Q: The target is the UPF0235 protein KGA66_21105 from Actinomycetes, or possibly one domain of it: MTPPRPHGLPSGHHEQRREDRSSPDMRVAIRVKPGASRTKVGGSYGAGAALIVAVSERAVDGKATEAALKALADAIGVARRKVRLVSGVNSRDKLVEILDPPSGLAHRLETLRAG

The starting binder is a nanobody of 126 residues: QVQLQESGGGLVQAGGSLRLSCAASGRTISTYIMGWYRQAPGKEREFVATIFANGITDYADSVKGRFTISRDNAKNTVYLQMNSLKPEDTAVYYCAAVKRPPVYVNPSDLSRIDYWGQGTQVTVSS

Predicted complex (target, then binder):
């Protein structure tokens, strides 16, 4: 008898949105690069392989952060309000939450990170 | 292959504190996403805390402000400081590791965990 996976993850039929892997707790690690010549979402940074979000705005008064969240939202095709900063307010290394992520978002993000 | 061994569990009075340790062997875990999960009898294993390689942390709402995850890369060890413990914190606590961090993390998706520890019992009495 093969041991089951740890109890606590629902399996089987989803009644609509229950247990959907695209749930509102998807977290994305990004690295913001302010002052770039153009806005670009793509590529990976560091050993943690964070998704690079380059923006032309300077790191002043939260402008680069807002631009990065907007650029990310645009790159993955979601409304800006669906992208929330979880941590990293004063850091180029940020954790971002994507609310109600569309299906296929995981693949889209991995494609962007690959470059 | 990584082996994770938790320690520091035990019986503690409500309002007390415990510090759990998770020692990793086999490979350096400095680039891994590390986390703590817990499972009470008859309940689903649930997310408690995570720490990314860059030091960013995230917590379940039920433990935020009371629990702190940290890592010591020199000792290849992750910790969970648990303060203001409540009877509902009673569970087996598991250390978890994701060795190739994805661009995203869903704490509810346990299938993404590459390595699990063996668990340590925490019992909080009233």
């Amino acid at each position: 008898m093969t041991p089951p996976r740890p109890h606590g993850l629902p399996s089987g039929h989803h009644e609509q949105r229950r247990e959907d892997r695209s749930s509102p707790d998807m977290r994305v690690a990004i690295r913001v690069k302010p002052g770039a010549s153009r806005t670009k979402v793509g590529g990976s940074y560091g050993a943690g392989a964070a998704l690079i979000v380059a923006v032309s705005e300077r790191a002043v008064d939260g402008k680069a952060t807002e631009a990065a969240l907007k650029a990310l939202a645009d790159a993955i095709g979601v409304a800006r309000r669906k992208v929330r900063l979880v941590s990293g307010v004063n850091s180029r290394d940020k954790l971002v939450e994507i609310l109600d992520p569309p299906s296929g978002l995981a693949h889209r993000l991995e494609t962007l990170r690959a470059g | 292959q990584v082996q994770l061994q938790e320690s520091g569990g035990g019986l503690v009075q409500a309002g007390g504190s415990l510090r759990l340790s998770c020692a990793a062997s086999g490979r350096t875990i400095s680039t891994y996403i590390m986390g703590w999960y817990r499972q009470a009898p008859g309940k689903e294993r649930e997310f408690v805390a995570t720490i990314f390689a860059n030091g960013i942390t995230d917590y379940a709402d039920s433990v935020k402000g009371r629990f702190t995850i940290s890592r010591d890369n020199a000792k290849n060890t992750v910790y969970l400081q648990m303060n203001s413990l409540k009877p509902e914190d009673t569970a087996v606590y598991y250390c978890a590791a994701v060795k190739r961090p994805p661009v995203y993390v869903n704490p509810s998706d346990l299938s993404r965990i590459d390595y699990w520890g063996q668990g340590t019992q925490v019992t909080v009495s009233s």

Where does it sit?

A: With each chain numbered sequentially, the binder's CDR2 loop lies on target strand residues Asp93, Lys94 and Leu95. Its CDR3 loop runs along target Asp25, Met26 and Arg27 and reaches a helix bearing Ala106, Leu109, Glu110 and Arg113. All structures and outcomes here are computed, not measured. Each round alters the working design, meaning the best one so far.

Q: What happens in the first round, with V98S+V105K in CDR3?

A: Predicted affinity falls. Binder Val98 has no lasting contact, while Val105 hydrogen-bonds to target Arg27, backbone to backbone. The variant cannot be placed reliably, so its contacts are unknown, and neither substitution can be blamed alone.

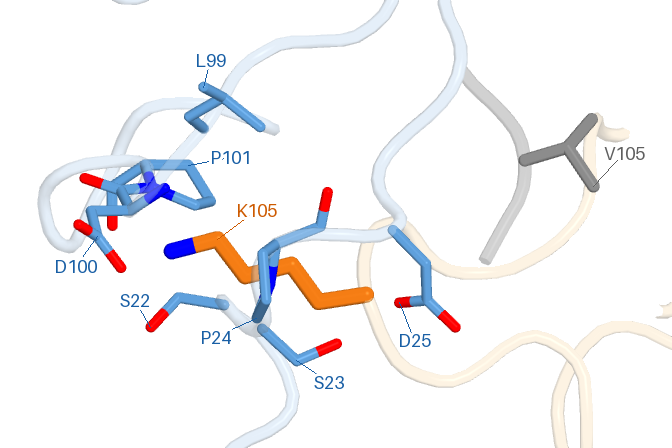
V105K overlaid on the earlier pose near target Pro24 and Asp25, with the old side chain gray, the new one orange and the target blue. In every panel, a dashed line is a polar contact in that particular model; the text follows the consensus of the predictions, so the two can differ.

Q: What about D58Q, in CDR2?

A: It comes out behind in the prediction. Binder Asp58 forms a salt bridge with target Arg27 and rests against Leu95. The glutamine variant has no dependable pose, but losing the negative charge opposite the arginine is a plausible cause.

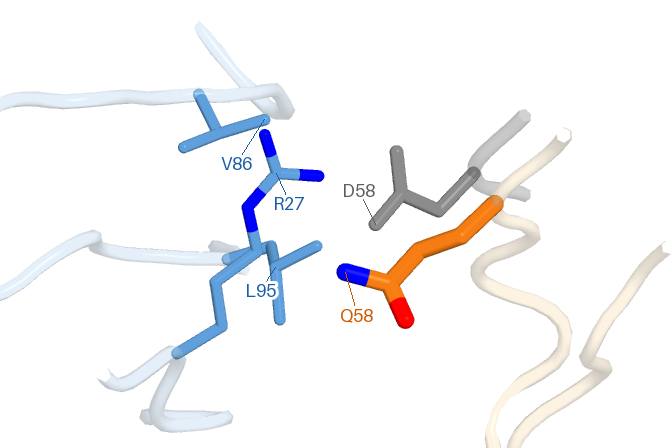
D58Q beside target Arg27, Val86 and Leu95.

Q: How does V103G+S108D in CDR3 fare?

A: The pair lowers predicted affinity. Binder Val103 leans on target helix residues Leu109, Glu110 and Arg113, and its backbone hydrogen-bonds to Glu110, whereas binder Ser108 has no regular partner. Without a trustworthy new pose, the effects of removing a side chain and adding a charge stay unresolved.

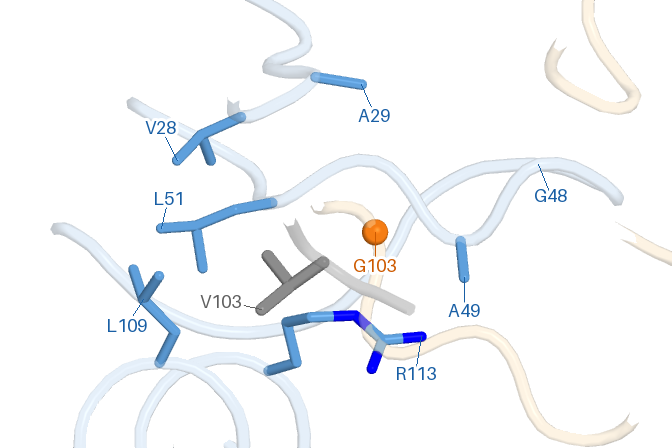
V103G near target Val28, Ala29, Leu109 and Arg113.

Q: And V103K?

A: Predicted affinity falls, and the variant's placement is uncertain. Lysine puts a long, positive side chain where valine meets target Leu109 and Arg113, which may suit neither the hydrophobic neighbour nor the positive one.

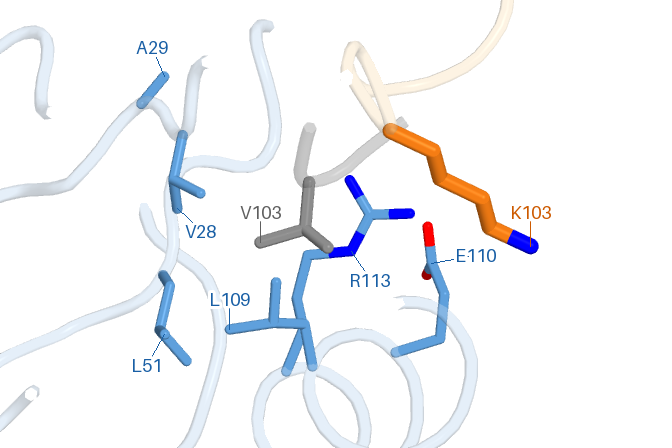
V103K overlaid on the earlier pose, with target Leu109, Glu110 and Arg113.

Q: What does D58N+P101D do, with a substitution in each loop?

A: This variant comes out behind in the prediction, with no clear pose. Asparagine lacks the charge for the salt bridge to target Arg27. Binder Pro101, whose backbone hydrogen-bonds to target Arg113, gives way to a more flexible, acidic residue. Either could matter, though the result agrees with D58Q.

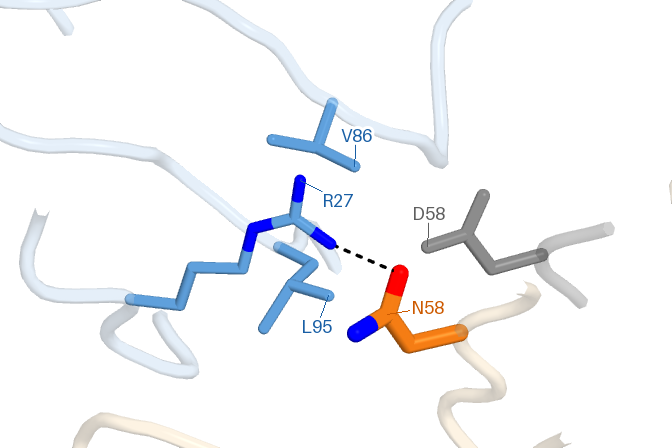
D58N with target Arg27, Val86 and Leu95.

Q: What comes of D109G in CDR3?

A: A fall in predicted affinity, so the starting sequence remains the working design. Binder Asp109 has no persistent contact with the target and the glycine variant has no reliable placement, so contacts do not explain this result.

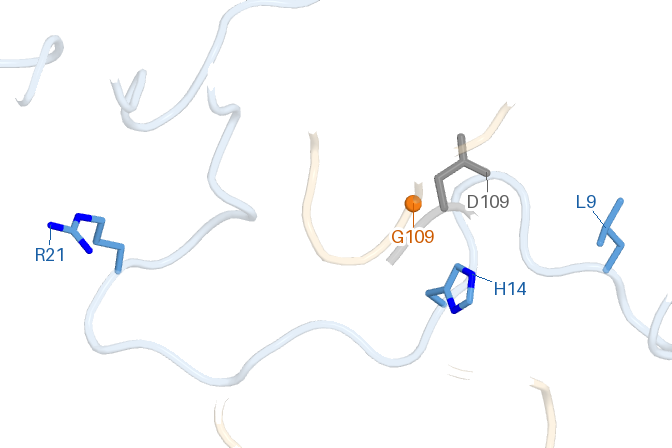
D109G with target Leu9, His14 and Arg21.

Q: How about F52W+V105F?

A: Predicted affinity rises, and the pair enters the working design. In CDR2, Phe52 meets only target Leu95, while Trp52 also covers Arg27 and Ala29. In CDR3, Phe105 keeps valine's backbone bond to target Arg27. The binder shifts, bringing its Ile56 against target Ser87. The broader indole ring may fit the strand surface better, but this round cannot divide the credit.

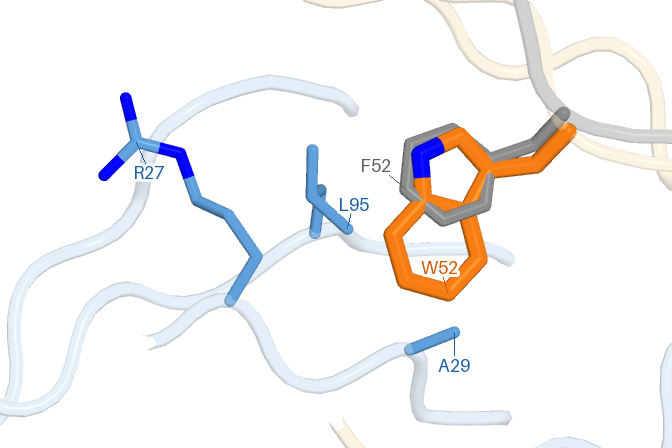
F52W against target Arg27, Ala29 and Leu95.

Q: What does V103G do alone on that design?

A: It comes out ahead in the prediction and is kept. Valine's contacts with target Leu109, Glu110 and Arg113 give way to a hydrogen bond between the backbones of Gly103 and target Ala29. As the pose moves, binder Tyr104 gains contact with target Val28 and Glu110, hydrogen-bonding to the latter. Binder Asn54 loses its packing against target Asp93, and binder Pro101 its bond to target Arg113.

Glycine may let the loop approach the strand more closely. Its earlier setback could reflect either the accompanying S108D or the absence of Trp52 and Phe105.

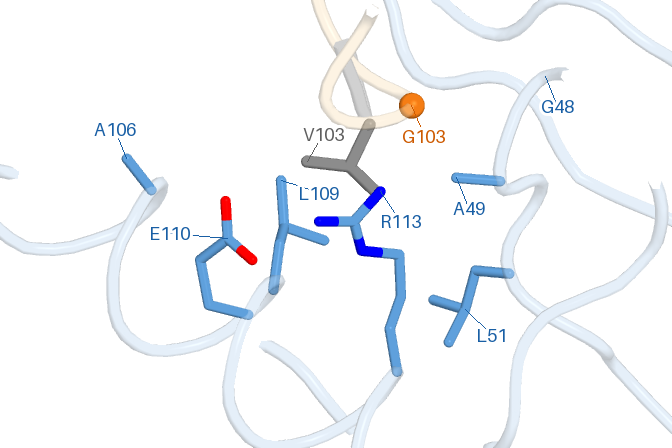
V103G among target Leu51, Leu109, Glu110 and Arg113.

Q: What if F105V restores the original valine?

A: Predicted affinity falls, so Phe105 stays. The backbone bond to target Arg27 survives, but the binder moves, separating its Trp52 from target Arg27 and its Pro107 from target Pro24. Phenylalanine thus seems to contribute in its own right, perhaps by positioning other residues.

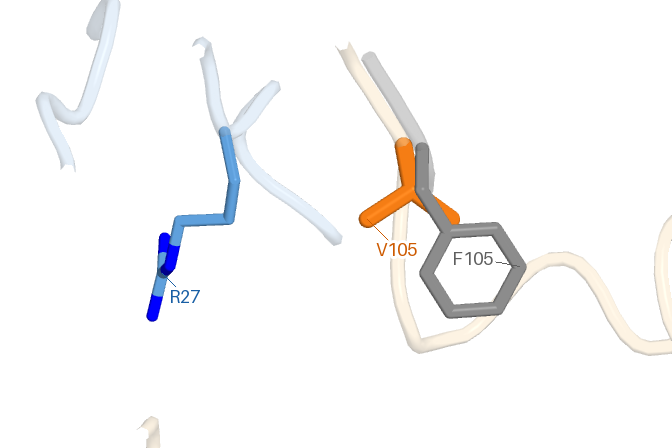
F105V near target Arg27, with the old binder overlaid on the new pose.

Q: Where does W52S+Y104N land?

A: Far behind in the prediction, without a credible pose. Binder Trp52 covers target Arg27, Ala29 and Leu95, while binder Tyr104 lies among target Met26, Val28, Ala106, Leu109 and Glu110, its hydrogen-bond partner. Replacing both rings with small polar groups probably sacrifices much of that packing.

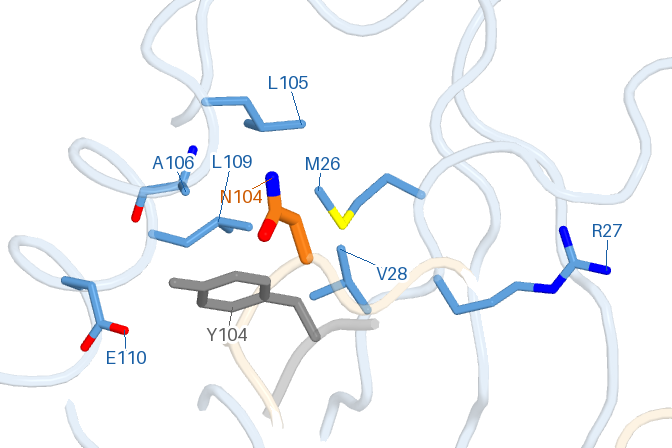
Y104N overlaid on the earlier pose, with target Met26, Val28, Leu109 and Glu110.

Q: What is the effect of P101W?

A: Predicted affinity falls. Binder Pro101 only grazes target loop residues Gly48 and Ala49, whereas tryptophan settles against Gly48 and the pose changes. The added contact may not repay the disturbance to CDR3.

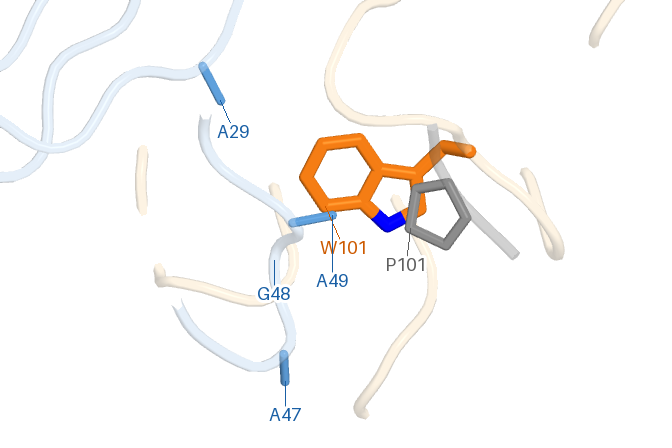
P101W beside target Ala47, Gly48 and Ala49.

Q: And N54L+T57N, both in CDR2?

A: That pair comes out ahead in the prediction and is carried forward. Binder Asn54 just brushes target Asp93, but Leu54 sits against both Asp93 and Tyr45. Binder Asn57 retains the backbone hydrogen bond that threonine makes to target Ser87. Leucine against an aromatic ring is an appealing explanation, although neither substitution is tested alone.

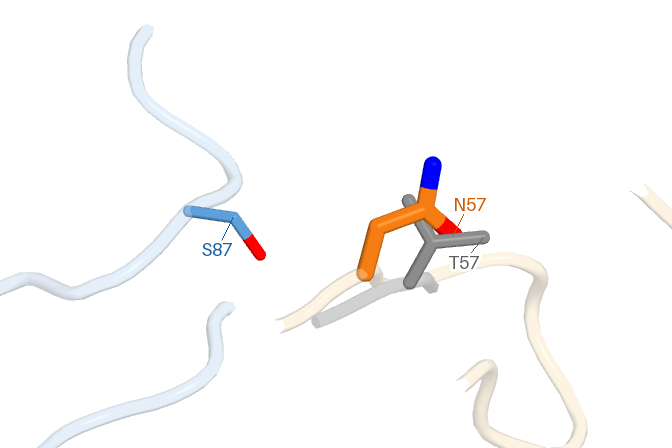
T57N next to target Ser87.

Q: How does N57G+P107A compare?

A: Predicted affinity falls sharply, and the binder shifts. Its residue 57 loses the bond to target Ser87. In CDR3, Pro107 rests on target Arg27, while alanine only skims Asp25. Both substitutions give the backbone more freedom, which may unsettle the loops.

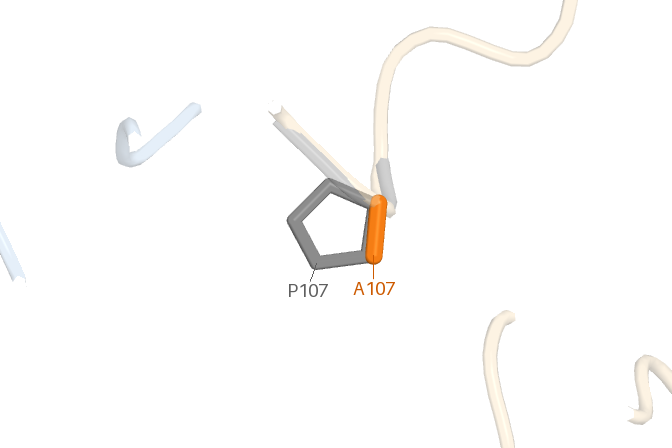
P107A with the old binder overlaid on the new pose and no target residue close enough to draw.

Q: What about N57G+F105K?

A: It also comes out far behind in the prediction. Binder Asn57 and Phe105 use their backbones to bond to target Ser87 and Arg27 respectively, and the variant's pose is too uncertain to tell what survives. Gly57 and Lys105 have each appeared in another losing pair, which casts suspicion on both without isolating either.

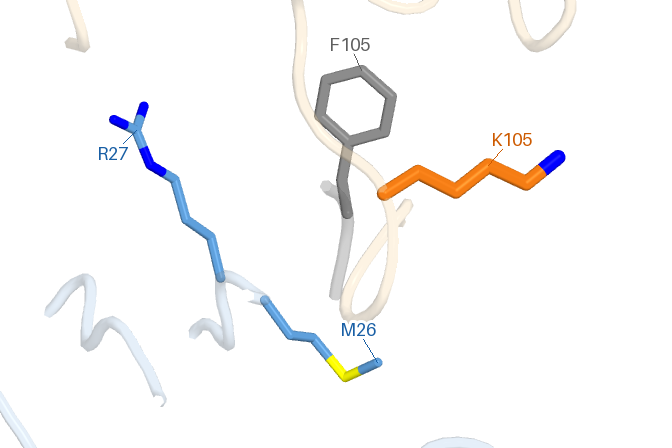
F105K beside target Met26 and Arg27.

Q: What happens with P102A in CDR3?

A: Predicted affinity is essentially unchanged, and the working design keeps proline. The backbone of binder Pro102 hydrogen-bonds to target Arg113, while alanine has only glancing contact with target Gly48 and Ala49. That bond appears to be dispensable.

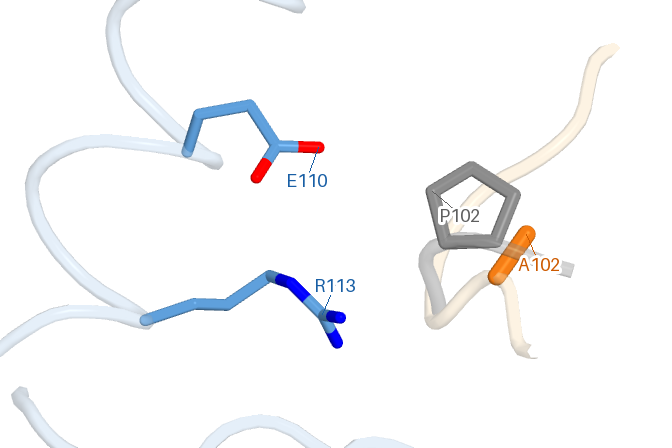
P102A near target Glu110 and Arg113.

Q: How does Y104W+S108Q turn out?

A: It comes out behind in the prediction. Binder Trp104 meets the same target residues as tyrosine, now including Arg113, but lacks the hydrogen bond to Glu110. Binder Gln108 loses serine's faint contact with target Ser23 and Pro24. The missing tyrosine hydroxyl is a reasonable suspect, though the pairing leaves this open.

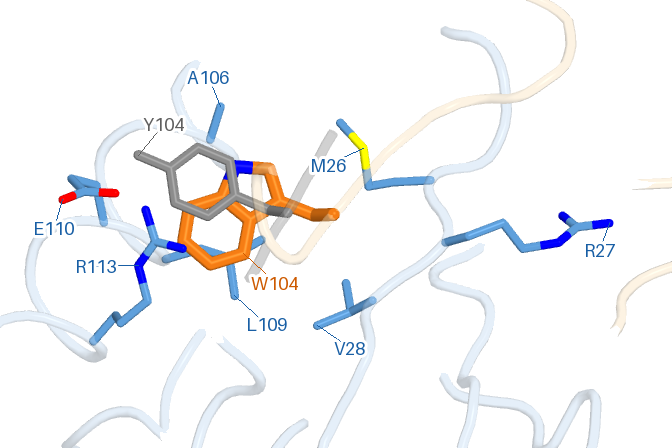
Y104W among target Met26, Val28, Leu109, Glu110 and Arg113.

Q: What does A53S+G103Y give?

A: Predicted affinity falls. Binder Tyr103 keeps the backbone bond to target Ala29, adds contacts with Val28, Ala50, Leu51, Leu109 and Arg113, and hydrogen-bonds to the backbone of Leu109. In CDR2, Ser53 brushes target Ala49, where alanine has no stable contact. Binder Pro102 loses its bond to target Arg113, but P102A suggests that costs little, so the contacts leave this fall unexplained.

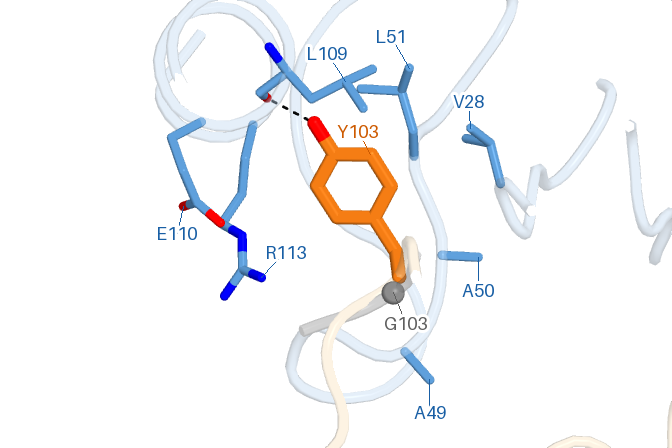
G103Y with target Val28, Ala50, Leu51, Leu109 and Arg113.

Q: And Y104N by itself?

A: The prediction puts it behind the working design. Binder Asn104 still meets target Met26, Val28 and Leu109, but gives up packing against Ala106, Glu110 and Arg113, and hydrogen-bonds to Arg113 instead of Glu110. The small amide probably fills the space between strand and helix less well than tyrosine.

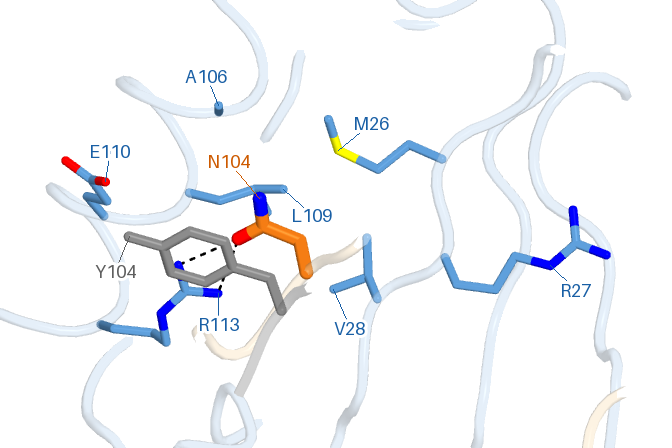
Y104N among target Met26, Val28, Ala106, Glu110 and Arg113.

Q: Which design is best overall?

A: The one carrying F52W+N54L+T57N+V103G+V105F. It comes out far ahead of the start in the prediction, and its interface is modelled with moderate confidence. Its sequence is: QVQLQESGGGLVQAGGSLRLSCAASGRTISTYIMGWYRQAPGKEREFVATIWALGINDYADSVKGRFTISRDNAKNTVYLQMNSLKPEDTAVYYCAAVKRPPGYFNPSDLSRIDYWGQGTQVTVSS

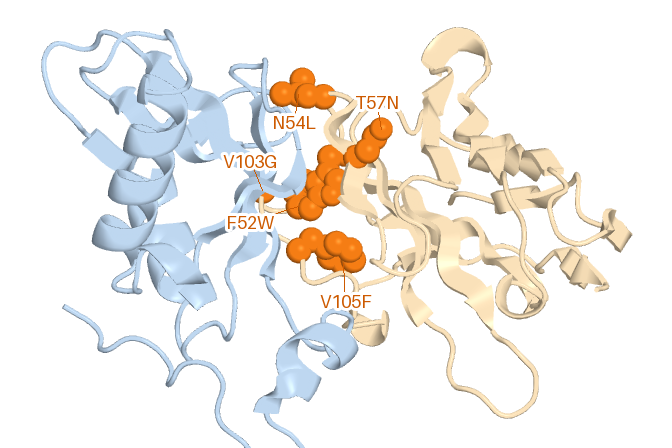
The whole final complex, with the target pale blue, the binder pale orange and side chains that differ from the start as orange spheres.

Q: So what does this target want from a binder?

A: In CDR2, the predictions favor hydrophobic cover for the target's strands: a broad Trp52 over target Arg27, Ala29 and Leu95, and Leu54 against target Tyr45 and Asp93, although each arrives as part of a pair. Binder Ile56, never varied, lies along target Asp93 to Leu95. Binder Asn57 supplies a backbone bond to target Ser87, and binder Asp58 a negative charge facing target Arg27.

In CDR3, they favor backbone pairing with target Ala29 and Arg27, through a small Gly103 and an aromatic Phe105. Between these, binder Tyr104 spans strand and helix and hydrogen-bonds to target Glu110.

The predictions argue against neutralizing binder Asp58, shrinking Tyr104 or Phe105, and placing lysine at 103, tryptophan at 101 or glycine at 109. On paired evidence alone, they also discourage Gly57, Lys105 and the loss of Pro107. Extra contacts do not by themselves raise predicted affinity, and a substitution from a losing pair can be worth trying alone in a changed design.